Fifteen-residue patches aside, what shapes a minibinder interface

The target is a bacterial Pleckstrin homology domain-containing protein from the Cyanobacteriota/Melainabacteria group.

Target sequence: MIDIEDLAEKFKNKLTLAKETEEYKNTVIEPVVNKIFNEEFAGIFQTITESLNKKLQCNAVNFKSEGKNRFFIEGRFHRIIFQKGKIEIPDNVIKTTIIPLYIWKGVTKHLTPISFTINPDSHDIKWSFDSPENYAKNLFSKLVDDDDFFM

Starting minibinder sequence: PEELTDEELEAAISFNRFMVLIGIAARGAGSRPYREAEEFLEAYGLDLPPDADDFDPEDFDLTEEEFVRYFRELKALVRERERRRRRARRQ

Folding the sequences together gives this model.
């Protein structure tokens, strides 16, 4: 977990150490963001795909992660890529973009951009959508209605 | 790749082609693995992006190792597609 107190103290120094601020972002903030992305967002998709395949008694959808910054939901002909994007710190709040892309037979479609923020004082995580669980359930509901995804 | 249907093969080619194109767009074709991939795409008519929507290829921070794996897979899939095309022409 990122040391929020350490982040706040460096910020109070008025970024006189701009180079050190960039190093802090890369060495302290990014690991915390990656943990949230992979455990709280990607993990929900992994759980749902495993439960779905168990109920269907086949591998209808596959979850795959690649490094710390992306995971895939793979159907027979489709891929959905969730790519962790840029980390920004507007007004002392850590914001991370997630880029969802849908790829079907050479056609690439942007899904609605999403993000989450981490409040360094309260430690609260706020998603740009209702919740990771609801987001994932809504996505899979749409995919179930897509004959090409499962066929 | 030999076990894929023709439709599955095309889908796999499309996905791996997308990842390779993203990698080249982000890093350029200056160094060897990226230049080799660009030449391969041109040789097989896969170099034109179908729709380069509003995303920044640099946001997809593919490592060189990941890129090489996608390129290797793409080559295998394209070679299988070519083999099927040659077989079809003999009939």
């Amino acid at each position: 977990m990122i040391d929020i107190e350490d982040l706040a103290e460096k910020f109070k120094n008025k970024l006189t150490l701009a180079k050190e601020t960039e190093e802090y972002k890369n060495t302290v903030i990014e690991p915390v963001v990656n943990k949230i992305f992979n455990e709280e967002f990607a993990g929900i998709f992994q759980t749902i795909t495993e439960s779905l395949n168990k109920k269907l008694q086949c591998n209808a959808v596959n979850f795959k992660s690649e490094g710390k910054n992306r995971f895939f939901i793979e159907g027979r002909f489709h891929r959905i890529i969730f790519q962790k994007g840029k980390i920004e710190i507007p007004d002392n709040v850590i914001k991370t973009t997630i880029i969802p892309l849908y790829i079907w037979k050479g056609v690439t479609k942007h899904l609605t951009p999403i993000s989450f923020t981490i409040n360094p004082d309260s430690h609260d995580i706020k998603w740009s959508f209702d919740s990771p669980e609801n987001y994932a359930k809504n996505l899979f509901s749409k995919l179930v209605d897509d004959d090409d995804f499962f066929m | 790749p030999e076990e894929l249907t023709d439709e599955e093969l095309e889908a796999a080619i499309s996905f791996n082609r997308f990842m390779v194109l993203i990698g080249i767009a982000a890093r350029g074709a200056g160094s060897r693995p990226y230049r080799e991939a660009e030449e391969f795409l041109e040789a097989y008519g896969l170099d034109l992006p179908p729709d380069a929507d509003d995303f920044d290829p640099e946001d997809f921070d593919l490592t060189e190792e990941e890129f090489v794996r996608y390129f290797r897979e793409l080559k295998a899939l394209v070679r299988e597609r070519e083999r099927r095309r040659r077989r079809a022409r003999r009939q």

Every structure and outcome here reflects how a prediction model sees the interface, and none comes from a laboratory measurement.

The first step is A52L, in a binder loop, and it underperforms the starting design in silico. Neither Ala52 nor the larger leucine keeps a consistent contact with the target, so the interface does not explain the loss. An exposed hydrophobic side chain with no partner may simply suit the loop less well. The starting design remains the parent sequence, on which the next mutation is made.

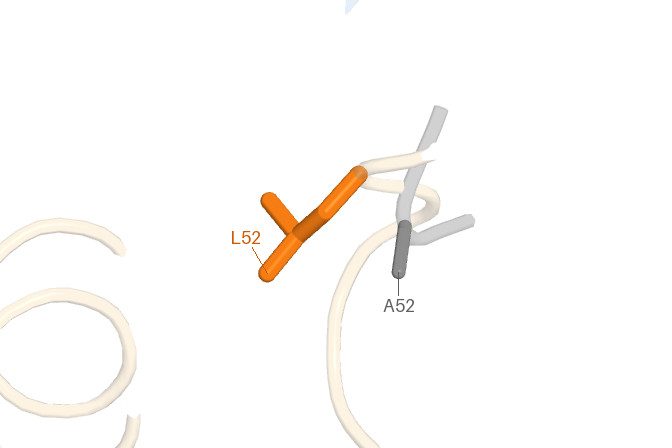
A52L, with no target residue near enough to draw; close-ups show the old side chain in gray, the new one in orange and target residues in blue. Throughout, dashed lines are the polar contacts of just the one model drawn; the description keeps to bonds found in a majority of the models.

Next comes F15L, in the binder's first helix, and predicted affinity falls. Phe15 lies against target Phe72, Arg79, Ile81 and Ile103, strand residues that offer a largely nonpolar surface. Leucine reaches only Arg79. It is still hydrophobic, but it probably lacks the breadth to span this patch as a flat aromatic ring does. Phe15 stays.

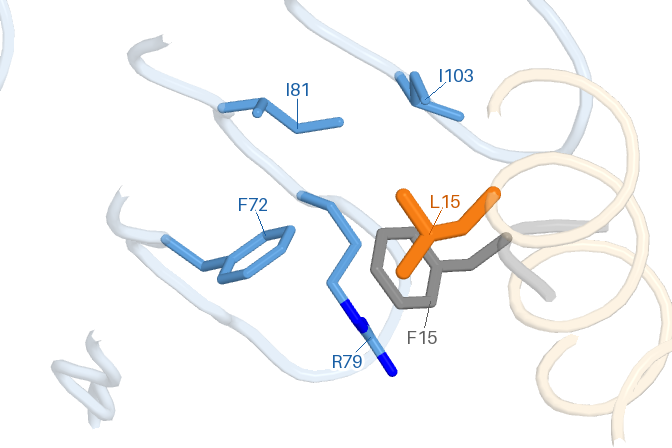
F15L with target Phe72, Arg79, Ile81 and Ile103.

The loop mutation L62M is inferior by the score. Binder Leu62 only grazes target Arg70, and methionine does the same, so the contacts offer little explanation. Trading a branched side chain for a more flexible one could leave the loop less well organized. The parent sequence keeps its leucine.

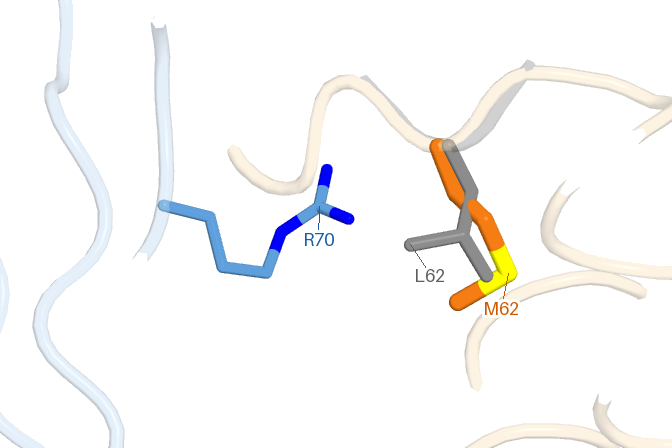
L62M beside target Arg70.

Y70H, in the binder's third helix, is predicted to be advantageous. Binder Tyr70 rests against target Glu66 and forms a hydrogen bond with it. Histidine preserves both interactions and also touches target Phe72. The smaller ring seems to fit better where an acidic group sits beside an aromatic one, since it can offer a polar nitrogen to the first and a flat surface to the second. Y70H becomes part of the parent sequence.

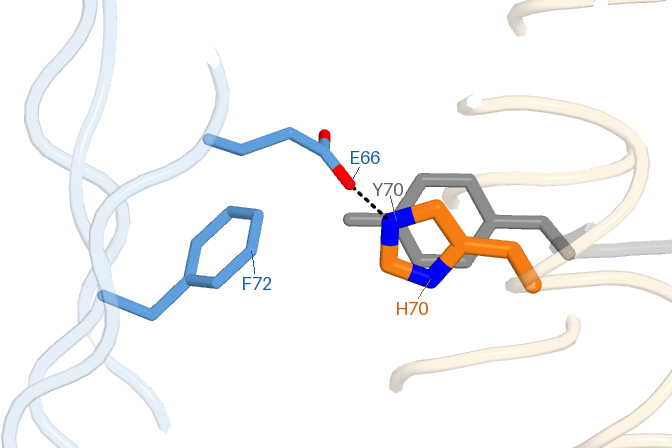
Y70H with target Glu66 and Phe72.

With E8N, in the first helix, the design is expected to be a much weaker binder. Binder Glu8 forms a salt bridge with target Arg76 and lies along both that residue and Phe77, in a target loop. The shorter, neutral asparagine merely brushes Arg76 and target Met151. Losing the charge pair and the reach of glutamate plausibly loosens this end of the helix, and the mutation is dropped.

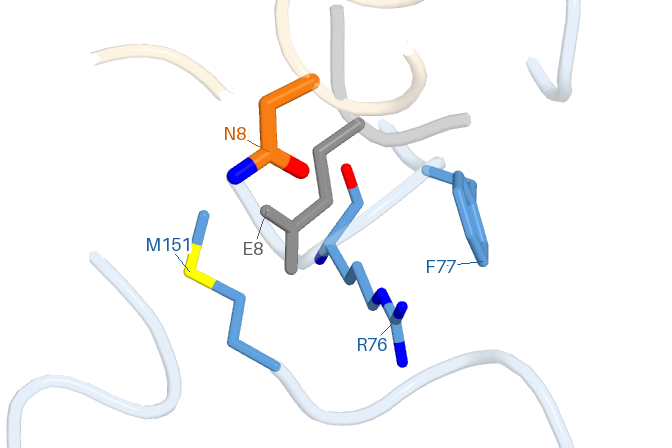
E8N with target Arg76, Phe77 and Met151.

F60T, in the binder loop, is predicted to be severely damaging. Phe60 covers target Gln83 and Leu101, while its backbone forms a hydrogen bond with target Arg70. With threonine, the model cannot place the binder reliably, so there are no new contacts to interpret. A small, polar side chain would bury far less of this strand surface, which suggests that the ring anchors the loop. Phe60 is retained.

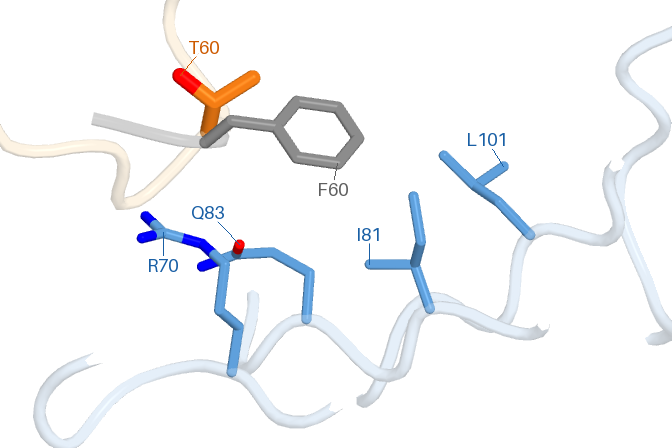
F60T, with the variant overlaid on the parent's pose, near target Arg70, Ile81, Gln83 and Leu101.

In the same loop, F55V outperforms the parent sequence in silico. Binder Phe55 makes only glancing contact with target His110, whereas valine settles against target Leu101. A compact, branched side chain may let the loop approach this hydrophobic strand residue in a way the bulky ring does not. Where a side chain can sit evidently matters as much as its size. The parent sequence now carries F55V/Y70H.

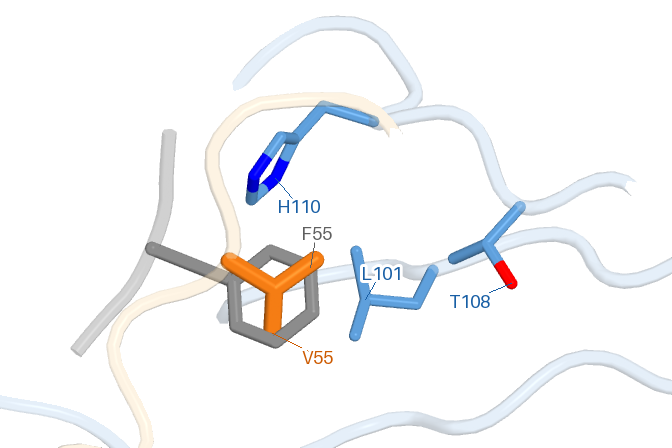
F55V with target Leu101, Thr108 and His110.

The next step, E8D, returns to the first helix, and predicted affinity falls sharply. Like Glu8, aspartate forms a salt bridge with target Arg76, and it also lies against that residue, so the contacts do not account for the result. Charge alone is apparently not enough. Aspartate and asparagine are both shorter than glutamate and less favorable within a helix, and either property could explain why both fare poorly here. Glu8 stays.

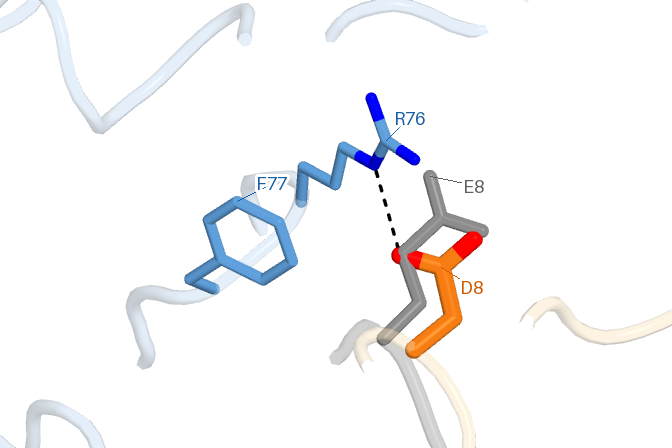
E8D with target Arg76 and Phe77.

E66R, in the binder's third helix, is far inferior by the score. Binder Glu66 sits against the target's own Glu66, a close approach of like charges, but it also forms a salt bridge with target Arg70. Arginine might seem a way to relieve the repulsion, yet the variant has no dependable bound position. The salt bridge probably matters more than the nearby acid, and a positive side chain would both forfeit it and face the charge of Arg70. The mutation is discarded.

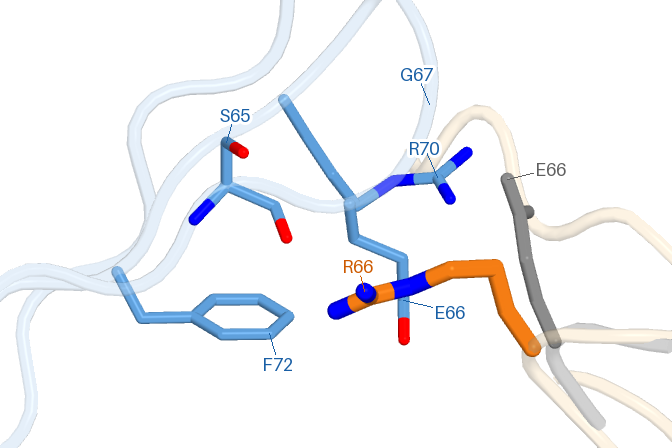
E66R, with the variant overlaid on the parent's pose, near target Ser65, Glu66, Gly67, Arg70 and Phe72.

The loop mutation D54H is predicted to be tolerated, scoring about level with the parent sequence. Binder residue 54 forms a hydrogen bond with target His110 through its backbone, and histidine keeps that bond. A main-chain interaction can survive a considerable change in side-chain chemistry, which would explain the indifference. With no clear gain, Asp54 remains.

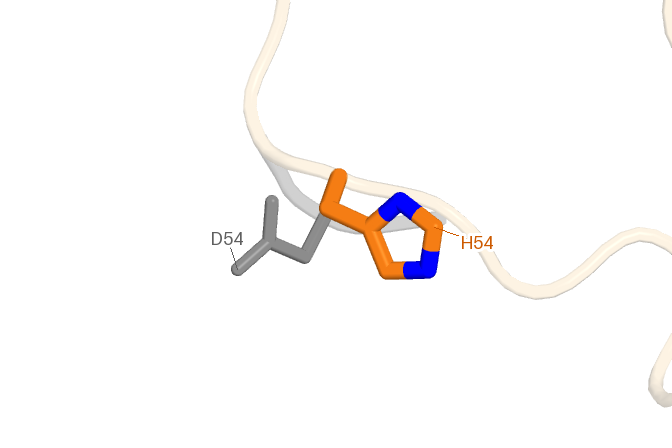
D54H, with no target residue close enough to draw.

E66K, back in the third helix, underperforms badly in silico. Lysine replaces the acidic partner of target Arg70 with a positive charge, and again the model finds no trustworthy arrangement for the complex. The agreement between lysine and arginine suggests that the difficulty goes beyond the shape of one particular side chain. Binder Glu66 is kept.

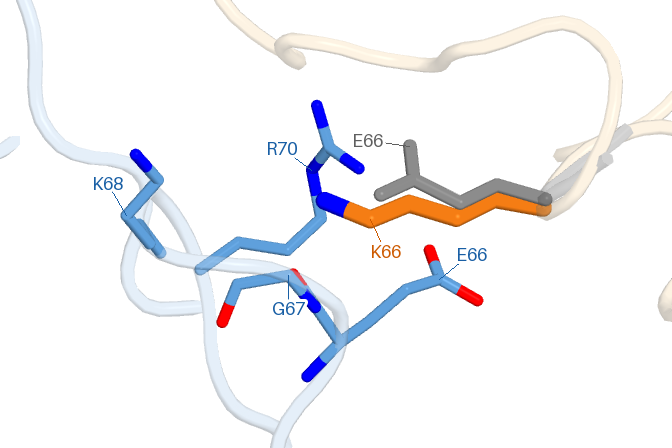
E66K, with the variant overlaid on the parent's pose, near target Glu66, Gly67, Lys68 and Arg70.

For A11N, in the first helix, the prediction is a much weaker binder. Ala11 fits against target Phe77. With asparagine the binder shifts, so that residue 11 meets target Ile103 and forms a hydrogen bond with the backbone of Gly106. Binder Ser14 gains contact with Gly106 and hydrogen bonds to the target backbone there and at Thr108. Meanwhile, binder Glu8 loses its salt bridge with Arg76, and Phe15 leaves target Phe72 and Arg79. The larger, polar residue seems to push the helix off its preferred seat, and the new hydrogen bonds do not compensate. Ala11 stays.

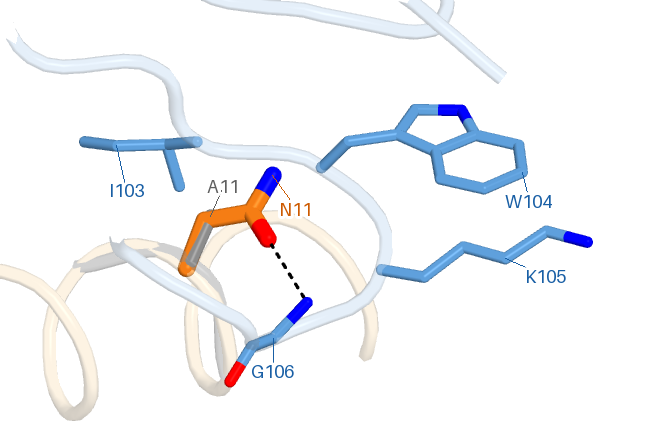
A11N, with the old binder overlaid on the new pose, near target Ile103, Trp104, Lys105 and Gly106.

Further along that helix, M19E is predicted to be strongly damaging. Binder Met19 lies against target Phe72. Glutamate gives up this nonpolar contact, comes close to the like charge of target Glu66 and forms a salt bridge with target Arg70. Binder Glu66 loses its own bridge to Arg70 and instead bonds to the backbone of target Gly67. The new salt bridge thus appears only to displace an existing one, at the price of hydrophobic contact and added repulsion. Met19 is retained.

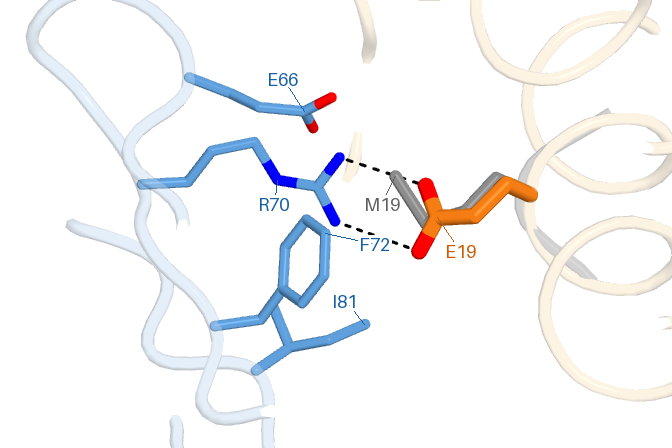
M19E with target Glu66, Arg70, Phe72 and Ile81.

L62R, in the loop, lowers predicted affinity steeply. In the current parent sequence, binder Leu62 rests against target Arg70, while the arginine variant cannot be positioned with any certainty. Repulsion between the arginines is a plausible cause. Since methionine also underperforms, though less severely, leucine's shape probably matters as well as its lack of charge. Leu62 stays.

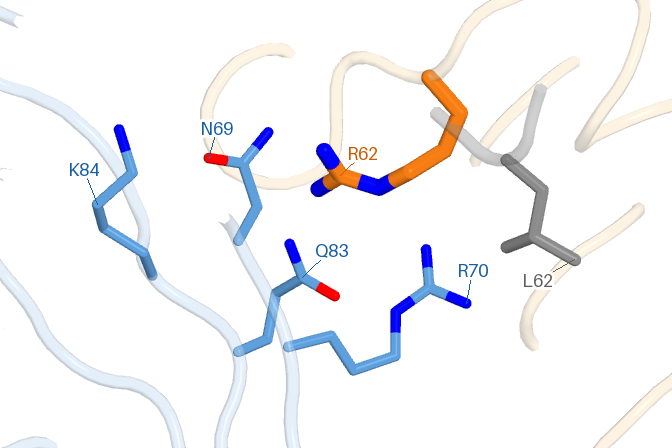
L62R with target Asn69, Arg70, Gln83 and Lys84.

E66S, in the third helix, is far inferior to the parent sequence by the score. Serine still touches target Glu66 and removes the like-charge pairing, but it cannot form the salt bridge with target Arg70. Elsewhere, binder Phe18 loses contact with target Leu101. Because a neutral residue fares poorly just as the positive ones do, loss of the acidic partner for Arg70 is the simplest shared explanation. The mutation is not kept.

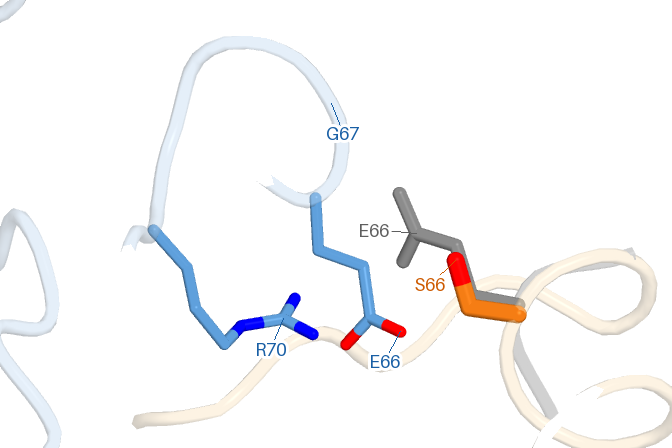
E66S with target Glu66, Gly67 and Arg70.

The best design overall is F55V/Y70H, which far outperforms the starting design in silico and has a confidently predicted interface.

Final sequence: PEELTDEELEAAISFNRFMVLIGIAARGAGSRPYREAEEFLEAYGLDLPPDADDVDPEDFDLTEEEFVRHFRELKALVRERERRRRRARRQ

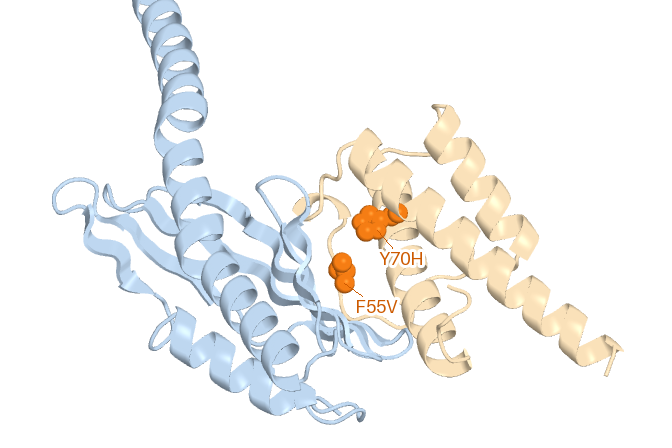
The whole final complex, with the target in pale blue, the binder in pale orange and the side chains that differ from the start as orange spheres.

Against this target, the predictions favor hydrophobic coverage of the strand surface formed by Phe72, Ile81, Leu101 and Ile103. The binder supplies it with aromatic rings at Phe15 and Phe60, a nonpolar Met19 and a compact Val55. Binder Phe18 also lies on this surface, although it is never mutated. A small Ala11 suits the close approach to target Phe77, and the binder loop adds hydrogen bonds to target Thr108 and His110, with some freedom in the side chain at position 54.

Around that core, the predictions favor glutamate at binder position 8 for target Arg76, glutamate at 66 and leucine at 62 for target Arg70, and histidine at 70 for target Glu66 and Phe72. They argue against shrinking the rings at 15 and 60, shortening Glu8, enlarging Ala52 to leucine, placing polar or charged residues at 11 and 19, or bringing positive charge toward target Arg70. Binder Glu66 appears worth keeping even beside a like charge, because every replacement tried is predicted to bind much more weakly.